# Reading an antibody interface with a Streptomyces DUF6415 protein

Target, a DUF6415 family natural product biosynthesis protein: MEQETGTGSVDSLLGEAFDAGRQHVPHERFVDLDKLLREEIDRLVPMVEQLAGSSSIKYRSREWYACDNALLSADYAKSFRLPDFGPTACALQVAELARRIRELQKVLREVGGVQP

Starting antibody Fv: VH: QVQLQESGPGLVKPSETLSLTCTVSGGSIDVRNILWGWIRQPPGKGLEWIGSIYRFVTINYNPSLKSRVTISVDTSKNQFSLKMNSMTAADTAVYYCARDGKERSYFDLSRIDDDFHYWGQGTLVTVSS VL: QSALTQPPSVSGAPGQRVAISCTGSSAIFGSGNPVHWYQQLPRTAPKLLIYGNDERPSGVPDRFSGSQSGTSASLVITGLQPEDEADYFCQSFDDSLNAAVFGTGTKVTVL

Predicted starting complex, target first:
Amino acid sequence: MEQETGTGSVDSLLGEAFDAGRQHVPHERFVDLDKLLREEIDRLVPMVEQLAGSSSIKYRSREWYACDNALLSADYAKSFRLPDFGPTACALQVAELARRIRELQKVLREVGGVQP
Amino acid sequence: QVQLQESGPGLVKPSETLSLTCTVSGGSIDVRNILWGWIRQPPGKGLEWIGSIYRFVTINYNPSLKSRVTISVDTSKNQFSLKMNSMTAADTAVYYCARDGKERSYFDLSRIDDDFHYWGQGTLVTVSS
Amino acid sequence: QSALTQPPSVSGAPGQRVAISCTGSSAIFGSGNPVHWYQQLPRTAPKLLIYGNDERPSGVPDRFSGSQSGTSASLVITGLQPEDEADYFCQSFDDSLNAAVFGTGTKVTVL
């Protein structure tokens, strides 16, 4: 049995979210996934904002827009609520949130040199 | 309709700190995807950009002023502010707050062009003993 | 260094056409940064007249037009009217300074 801790648990969370459309997932688990994914977005957003505002990133550069585009995409994905029912719709939502996390992590790694 | 109004002292002594506030009405300053700025104009002279703020943390200052300028936001009062240290007679000017026309979104990722669509009426700040 | 230069003044009679130039370094015009234009009537705040080189905000008459080519931009006023007597400023962004830059300003006089 594998127990998740730290960075590994985020990777496991993303893996579960991407696989949810191919598994029989109870709605209560979609609620938990949705909450955990939104909490991780809320953790990463300030880090990307600080990166975009840092002296190492030139305003209006390609890197600056990469940061801001990832933030805008995360804002949009968070504007949708988890559906009250329908495992296919819930799976699409949690997968979308997981994709936003991967984009935020990618920006932090590639622009900031930070391991998410 | 978005409206901007500057407020602060009209007279500042040399070496002291200027503190100005821009109050936003007809819209919310808690719109993170908009650029807000400060511009000044000495009497009879041209316009000088002081600095801008985007997403409350991306702050960009005129390099000639950046060592003594701070721009900040107070969302609870729907205001953003300018502080400028070590004022001299050369800093006597009309100070304007302004807003960019672009609101970026997931559906509109086009570049920011720093075009100021909304301006306050301006406030004269005189630096004199 | 990187400055936007405008003629200090231009003049024309009512109904005539005037043009205001705005010239700068390749650091501004070669970077793809657009030019914006502001009208400032006496004792008033600047008003955006043209943005993105050639776009007019709602409410600006079509007798105002803008263009950009090479290291120069131009504001053209056709059908000059007495209320057009004002100061006009171009503005762009200088990538090397990481700063918004205003032009030196042009006073338009209506004869």
């Amino acid at each position: 049995m594998e127990q998740e801790t730290g960075t590994g648990s985020v990777d496991s969370l993303l893996g579960e979210a991407f696989d949810a459309g191919r598994q029989h997932v109870p709605h209560e688990r979609f609620v938990d996934l949705d909450k955990l994914l939104r909490e991780e977005i809320d953790r990463l957003v300030p880090m990307v904002e600080q990166l975009a505002g840092s002296s190492s990133i030139k305003y209006r550069s390609r890197e600056w827009y990469a940061c801001d585009n990832a933030l805008l995409s995360a804002d949009y994905a968070k504007s949708f609520r988890l559906p009250d029912f329908g495992p296919t719709a819930c799976a699409l939502q949690v997968a979308e949130l997981a994709r936003r996390i991967r984009e935020l992590q990618k920006v932090l790694r590639e622009v900031g040199g930070v391991q998410p | 309709q978005v409206q901007l109004q500057e407020s602060g002292p009209g007279l500042v002594k040399p070496s002291e700190t200027l503190s100005l506030t821009c109050t936003v009405s007809g819209g919310s300053i808690d719109v993170r995807n908009i650029l807000w700025g400060w511009i000044r104009q000495p009497p009879g002279k041209g316009l000088e950009w002081i600095g801008s703020i985007y997403r409350f943390v991306t702050i960009n200052y005129n390099p000639s002023l950046k060592s003594r300028v701070t721009i900040s936001v107070d969302t609870s009062k729907n205001q953003f502010s300018l502080k400028m240290n070590s004022m001299t007679a050369a800093d006597t000017a009309v100070y304007y707050c302004a807003r960019d026309g672009k609101e970026r979104s997931y559906f509109d990722l086009s570049r920011i062009d720093d075009d100021f669509h909304y301006w306050g009426q301006g406030t004269l700040v005189t630096v004199s003993s | 260094q990187s400055a936007l230069t405008q003629p200090p003044s231009v003049s024309g009679a009512p109904g005539q056409r005037v043009a205001i130039s705005c010239t700068g370094s390749s650091a501004i015009f070669g970077s793809g940064n657009p030019v914006h234009w502001y009208q400032q009537l006496p004792r008033t705040a600047p008003k955006l007249l043209i943005y993105g080189n050639d776009e007019r905000p709602s409410g600006v008459p079509d007798r105002f037009s803008g263009s950009q080519s090479g290291t120069s931009a131009s504001l053209v006023i056709t059908g000059l009217q007495p209320e057009d007597e004002a100061d006009y400023f171009c503005q762009s962004f200088d990538d090397s300074l990481n700063a918004a830059v205003f032009g030196t300003g042009t006073k338009v006089t209506v004869l």

The site spans a helical stretch of the target, including Glu49, Trp64, Tyr65, Asp68, Asn69, Leu72, Asp75 and Tyr76, and the target loop Lys58–Tyr59–Arg60. Antibody residues are numbered sequentially along each chain. All structures and binding outcomes here are computed predictions, and none has been measured.

## Mutant 1

What does heavy-chain p.Asp100Gly + p.Ser105Thr + p.Tyr106Val do? In CDR-H3, Asp100 makes no steady contact, Ser105 grazes target Leu72, and Tyr106 packs against target Ser73 and Tyr76.

Result: Computed binding goes up, and this becomes the running best. Val106 keeps both contacts and adds target Leu72, although heavy-chain Arg55 loses its salt bridge to target Asp68 and heavy-chain Leu109 loosens. A compact hydrophobic group may suit this helix face, but the three swaps are not separated.

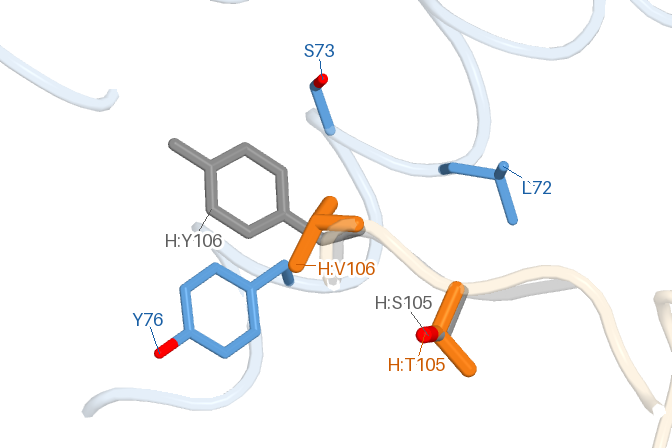
Heavy-chain p.Tyr106Val and p.Ser105Thr, with old side chains gray, new ones orange, and target Leu72, Ser73 and Tyr76 blue. Only one of the repeated predictions is pictured each time, with dashes for its possible hydrogen bonds; the text follows the consensus of the predictions, so the two can differ.

## Mutant 2

Heavy-chain Leu109 brushes target Asn69 and Leu72, and light-chain Asn98 brushes target Tyr59. How does heavy-chain p.Leu109Tyr + light-chain p.Asn98Phe fare?

Result: It underperforms in silico. Tyr109 packs against both its neighbors and hydrogen-bonds to target Ser73, while Phe98 meets target Lys58. Heavy-chain Ile112 gains packing but loses its backbone hydrogen bond to target Arg60, so the added bulk may shift CDR-H3.

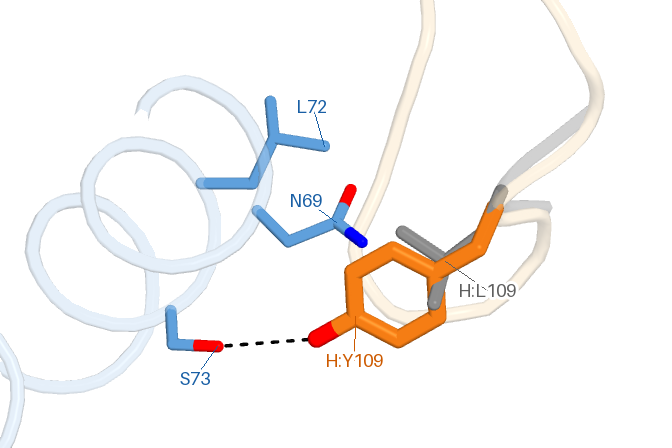
Heavy-chain p.Leu109Tyr beside target Asn69, Leu72 and Ser73.

## Mutant 3

What follows from heavy-chain p.Asn60Tyr + p.Arg104Val + p.Arg111Ile + light-chain p.Phe93Trp? Arg104 salt-bridges to target Asp68 and touches Tyr65, Asn69 and Leu72. Arg111 lies against target Tyr65, near the like-charged Arg60. Asn60 touches target Tyr59, and Phe93 touches target Tyr59 and Arg60.

Result: The modelled interaction gets much weaker. Val104 barely reaches the target, Ile111 loses contact, and Trp93 keeps only target Tyr59. Tyr60 adds a hydrogen bond to target Trp64. The lost salt bridge is a plausible cause among several.

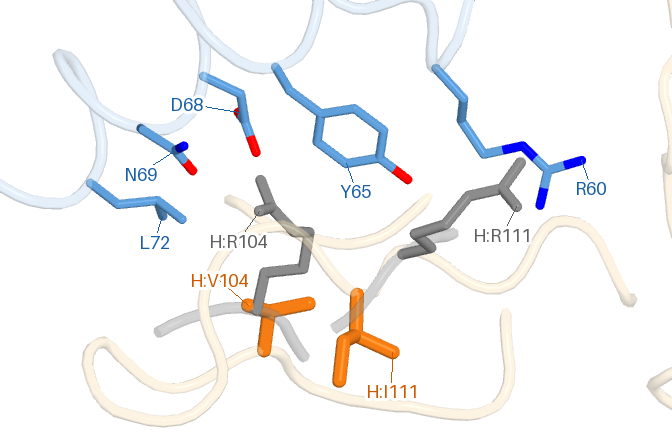
Heavy-chain p.Arg104Val and p.Arg111Ile with target Arg60, Tyr65, Asp68, Asn69 and Leu72.

## Mutant 4

Heavy-chain Phe107 rests on target Tyr76, and Arg111 on target Tyr65. Heavy-chain Ile112 packs against target Trp64, its backbone hydrogen-bonding to target Arg60 and Tyr65. Light-chain Glu55 has no steady partner. What about heavy-chain p.Phe107Leu + p.Arg111Lys + p.Ile112Pro + light-chain p.Glu55Lys?

Result: Computed binding goes down. Leu107 loses contact, and Lys111 sits against target Arg60. Pro112 packs against target Trp64 and Tyr65, but both backbone bonds vanish, perhaps because proline lacks an amide hydrogen and constrains the loop.

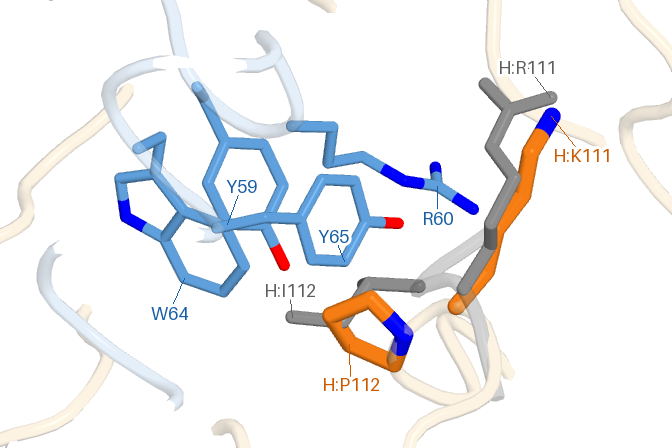
Heavy-chain p.Ile112Pro and p.Arg111Lys with target Tyr59, Arg60, Trp64 and Tyr65.

## Mutant 5

What do heavy-chain p.Arg111Lys + light-chain p.Glu55Lys do by themselves? Again, Arg111 touches target Tyr65 near Arg60, and Glu55 makes no steady contact.

Result: Computed binding holds level, and the running best stays. Lys111 keeps target Tyr65 without crowding Arg60, though heavy-chain Ile112 loses one backbone bond. The previous drop therefore probably involves p.Phe107Leu, p.Ile112Pro or both.

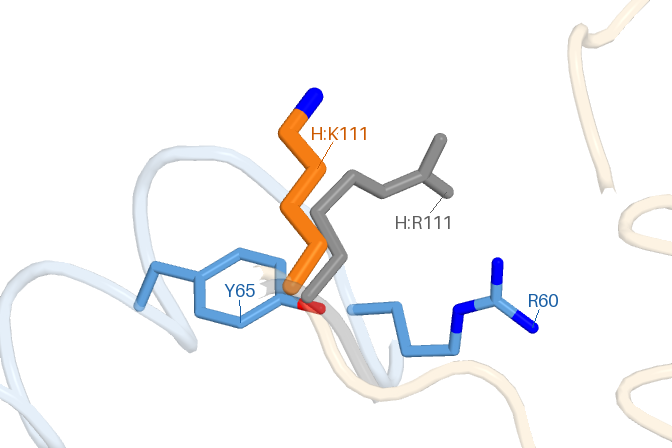
Heavy-chain p.Arg111Lys near target Arg60 and Tyr65.

## Mutant 6

How does heavy-chain p.Asn33Leu + p.Thr105Gln + p.Phe107Tyr + p.Arg111Tyr compare? Asn33, in CDR-H1, packs against target Leu72, which Thr105 skims. Phe107 and Arg111 touch target Tyr76 and Tyr65, respectively.

Result: It is far less likely to bind, by the model. Both tyrosines keep the old packing, but Leu33 only grazes target Leu72 and Gln105 loses contact. Heavy-chain Asp114 also drops a hydrogen bond to target Tyr59. These modest changes do not fully explain the fall.

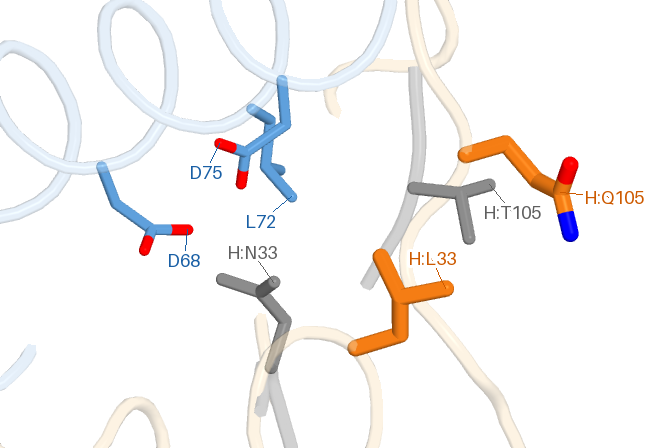
Heavy-chain p.Asn33Leu and p.Thr105Gln with target Asp68, Leu72 and Asp75.

## Mutant 7

In CDR-H2, heavy-chain Tyr54 packs against target Trp64 and Asp68 and hydrogen-bonds to the latter. Heavy-chain Phe107 touches target Tyr76. What happens with heavy-chain p.Tyr54Asn + p.Phe107Tyr?

Result: Computed binding goes down sharply. Asn54 scarcely reaches target Trp64, and neighboring heavy-chain Arg55 loses salt bridges to target Glu49 and Asp75. Tyr107 gains a hydrogen bond to target Tyr76. The Tyr54 ring probably braces CDR-H2, although Tyr107, shared with mutant 6, may also carry a cost.

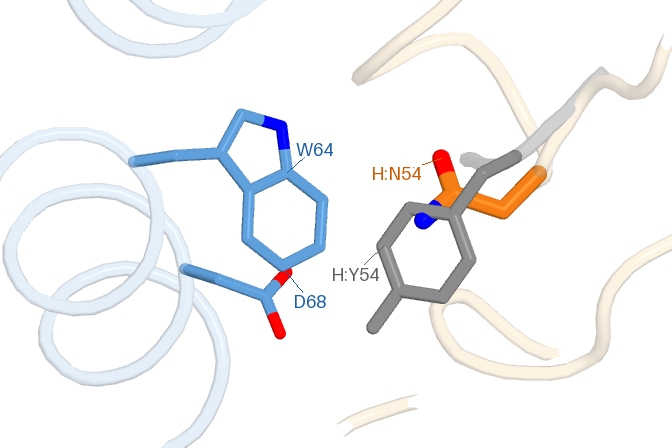
Heavy-chain p.Tyr54Asn beside target Trp64 and Asp68.

## Mutant 8

What comes of heavy-chain p.Leu109His + light-chain p.Asn33Tyr + p.Phe93Gly? Leu109 skims target Asn69 and Leu72, Asn33 hydrogen-bonds to target Arg60, and Phe93 packs against target Tyr59 and Arg60.

Result: The modelled interaction is about as strong, so the running best is unchanged. Gly93 loses contact, but His109 packs against target Asn69, and Tyr33 both bonds to and packs against target Arg60. One ring may be standing in for the other.

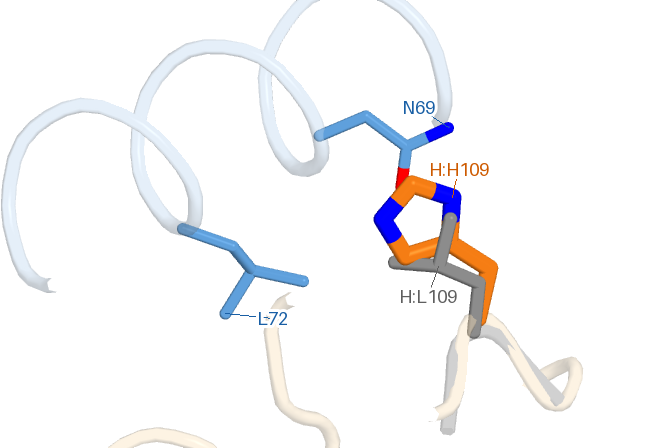
Heavy-chain p.Leu109His beside target Asn69 and Leu72.

## Mutant 9

Heavy-chain Val57 packs against target Glu49, while light-chain Asp54 has no steady contact. How does heavy-chain p.Val57Ala + light-chain p.Asp54Ser fare?

Result: It outperforms in silico and becomes the running best. Ala57 still touches target Glu49, and Ser54 remains unengaged. Less hydrophobic bulk beside a carboxylate may help, but the contacts reveal no clear cause.

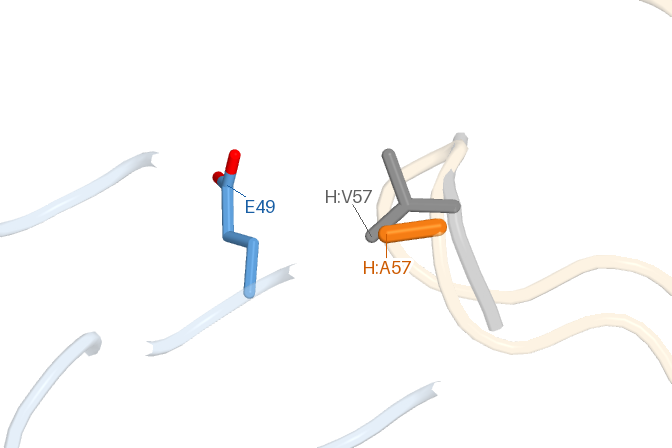
Heavy-chain p.Val57Ala beside target Glu49.

## Mutant 10

What does heavy-chain p.Ala57Leu + p.Arg104Thr + p.Asp113Ser do? Ala57 touches target Glu49, Arg104 salt-bridges to target Asp68 and contacts the surrounding helix, and Asp113 has no steady partner.

Result: The modelled interaction gets far weaker. Leu57 now lies against target Trp64 and Asp68, and Thr104 loses contact altogether. As in mutant 3, a short neutral residue replaces Arg104, suggesting that its reach and charge matter.

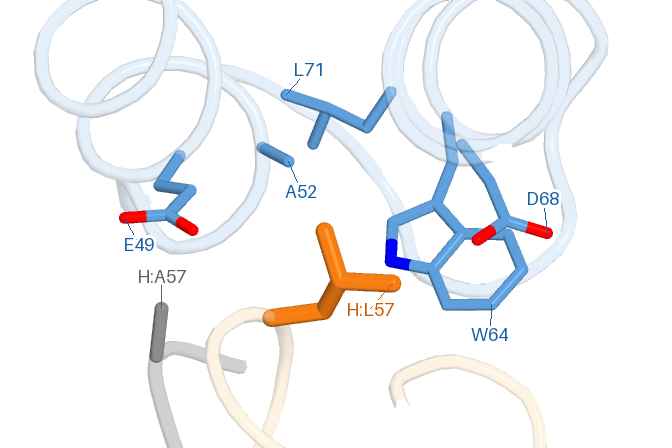
Heavy-chain p.Ala57Leu with target Glu49, Ala52, Trp64, Asp68 and Leu71.

## Mutant 11

None of the four residues replaced in heavy-chain p.Val31Asn + p.Ile59Thr + p.Ser110Gly + p.Asp115Tyr touches the target steadily. What is their combined effect?

Result: Computed binding goes up, giving a new running best. Only Gly110 makes contact, through a backbone hydrogen bond to target Asn69. Heavy-chain Asn33 gains a hydrogen bond to target Asp75, and packing shifts elsewhere, with both gains and losses. Glycine's flexibility may let CDR-H3 settle closer, though no swap is tested alone.

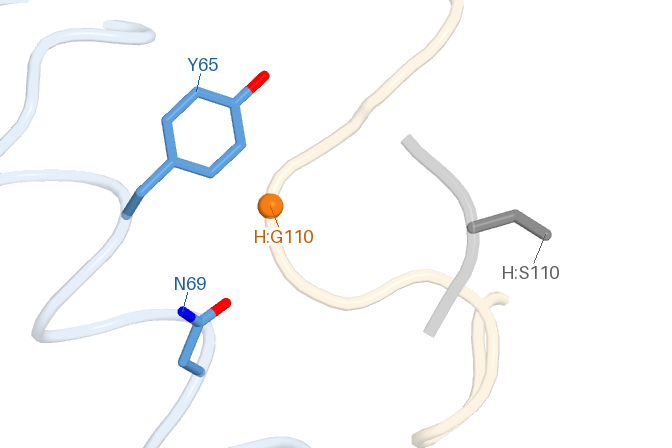
Heavy-chain p.Ser110Gly near target Tyr65 and Asn69, with the old binder laid onto the new pose.

## Mutant 12

Heavy-chain Arg111 now grazes target Tyr65. Heavy-chain Ile112 packs among target Tyr59, Arg60, Trp64 and Tyr65, making backbone bonds to Arg60 and Tyr65. What about heavy-chain p.Arg111Asn + p.Ile112Asp?

Result: It is less likely to bind, by the model. Asn111 still grazes target Tyr65, but Asp112 keeps only the backbone bond to target Arg60, and heavy-chain Gly110 loses its bond. A carboxylate probably suits this aromatic pocket poorly.

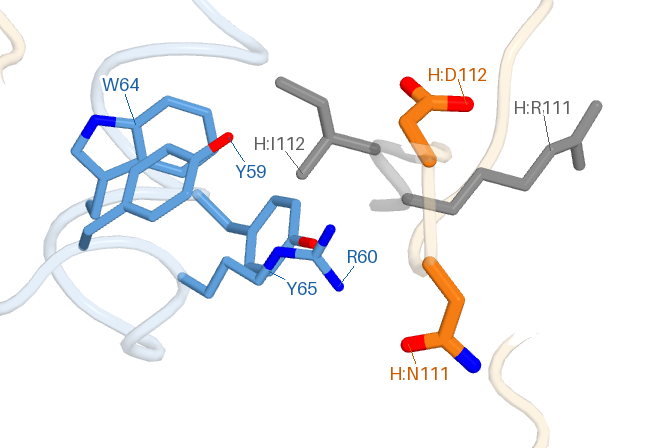
Heavy-chain p.Ile112Asp and p.Arg111Asn with target Tyr59, Arg60, Trp64 and Tyr65.

## Mutant 13

How does heavy-chain p.Arg32Ile + p.Asn60Glu + p.Asp113Asn compare? Arg32 salt-bridges to target Glu49, Asn60 packs against target Tyr59, and Asp113 brushes target Arg60.

Result: It underperforms in silico by a wide margin. Ile32 barely meets target Glu49, Glu60 keeps its packing, and Asn113 loses contact. The broken salt bridge is a likely contributor, and the new charge at heavy-chain 60 may be another.

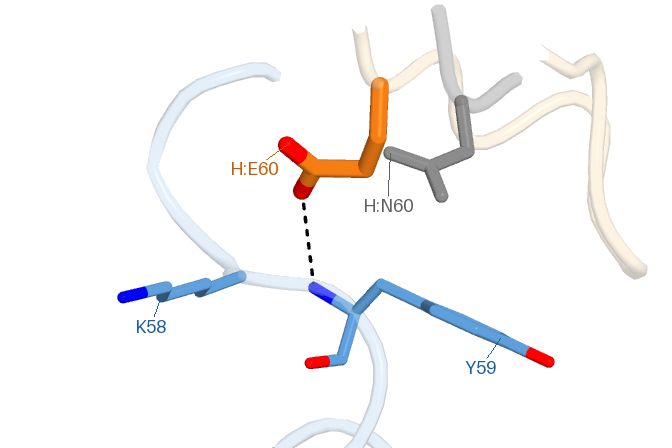
Heavy-chain p.Asn60Glu near target Lys58 and Tyr59.

## Mutant 14

What follows from heavy-chain p.Leu35Ala + p.Val106Gln + p.Asp114Glu + light-chain p.Phe93Leu? Leu35 skims target Tyr59, and Val106 touches target Tyr76. Asp114 and Phe93 both engage target Tyr59 and Arg60, with Asp114 salt-bridging to the arginine.

Result: Computed binding goes down steeply. Gln106 keeps its contact, Ala35 has none, and Leu93 keeps only target Arg60. Glu114 still hydrogen-bonds to target Tyr59 but loses the salt bridge, suggesting that length matters as well as charge around this loop.

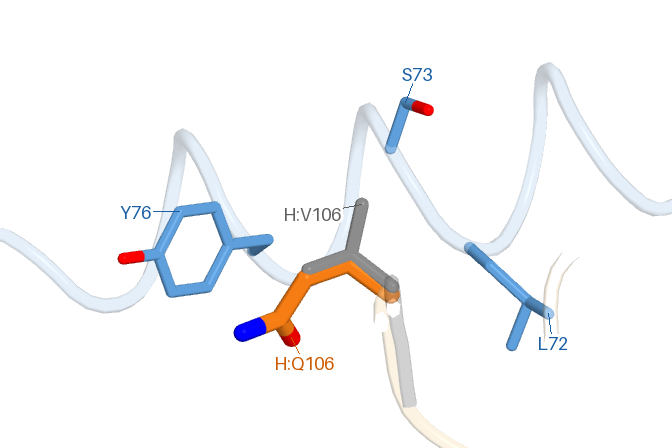
Heavy-chain p.Val106Gln with target Leu72, Ser73 and Tyr76.

## Mutant 15

Heavy-chain Phe56 grazes target Glu49, and heavy-chain Asn60 packs against target Tyr59. What does heavy-chain p.Phe56Ile + p.Asn60Gln do?

Result: The modelled interaction gets weaker. Ile56 loses contact. Gln60 keeps its packing, but light-chain Asn98 loses a hydrogen bond to the backbone of target Tyr59. All three larger residues tried at heavy-chain 60 occur in weaker mutants, hinting at limited room.

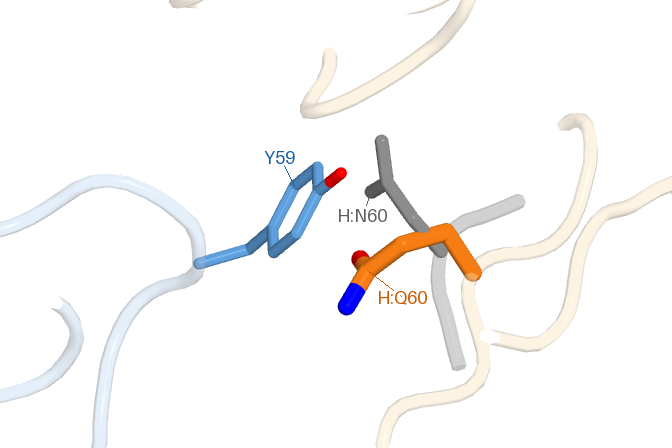
Heavy-chain p.Asn60Gln beside target Tyr59.

## What the target wants

The best design is mutant 11, which also carries the swaps of mutants 1 and 9. It far outperforms the start in silico, with a confidently predicted interface.

Final sequence: VH: QVQLQESGPGLVKPSETLSLTCTVSGGSIDNRNILWGWIRQPPGKGLEWIGSIYRFATTNYNPSLKSRVTISVDTSKNQFSLKMNSMTAADTAVYYCARGGKERTVFDLGRIDDYFHYWGQGTLVTVSS VL: QSALTQPPSVSGAPGQRVAISCTGSSAIFGSGNPVHWYQQLPRTAPKLLIYGNSERPSGVPDRFSGSQSGTSASLVITGLQPEDEADYFCQSFDDSLNAAVFGTGTKVTVL

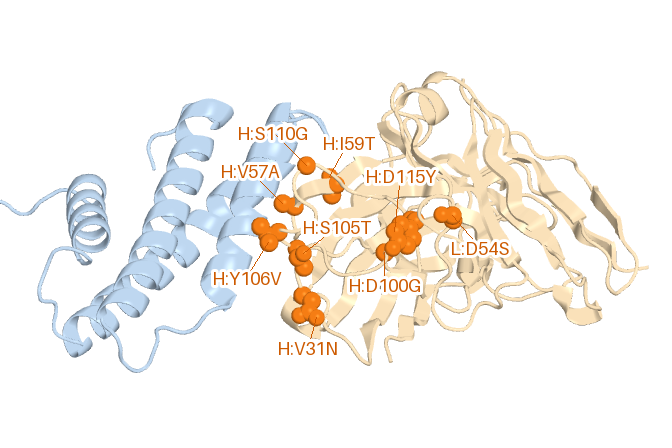
The final complex, with the target pale blue, the binder pale orange, and side chains that differ from the start as orange spheres.

The predictions favor long, positive side chains at heavy-chain 32, 55 and 104, facing target Glu49, Asp75 and Asp68, with heavy-chain Tyr54 against target Trp64. At the target's Tyr59–Arg60 loop, they favor hydrophobic heavy-chain Ile112 with its backbone bonds intact, short acidic heavy-chain Asp114, and a nearby light-chain aromatic ring. Small heavy-chain residues, Ala57, Val106 and Gly110, accompany the gains.

They disfavor short neutral replacements for heavy-chain Arg32, Tyr54 or Arg104, proline or aspartate at heavy-chain 112, and larger residues at heavy-chain 60. Because every mutant combines swaps, these preferences remain inferences.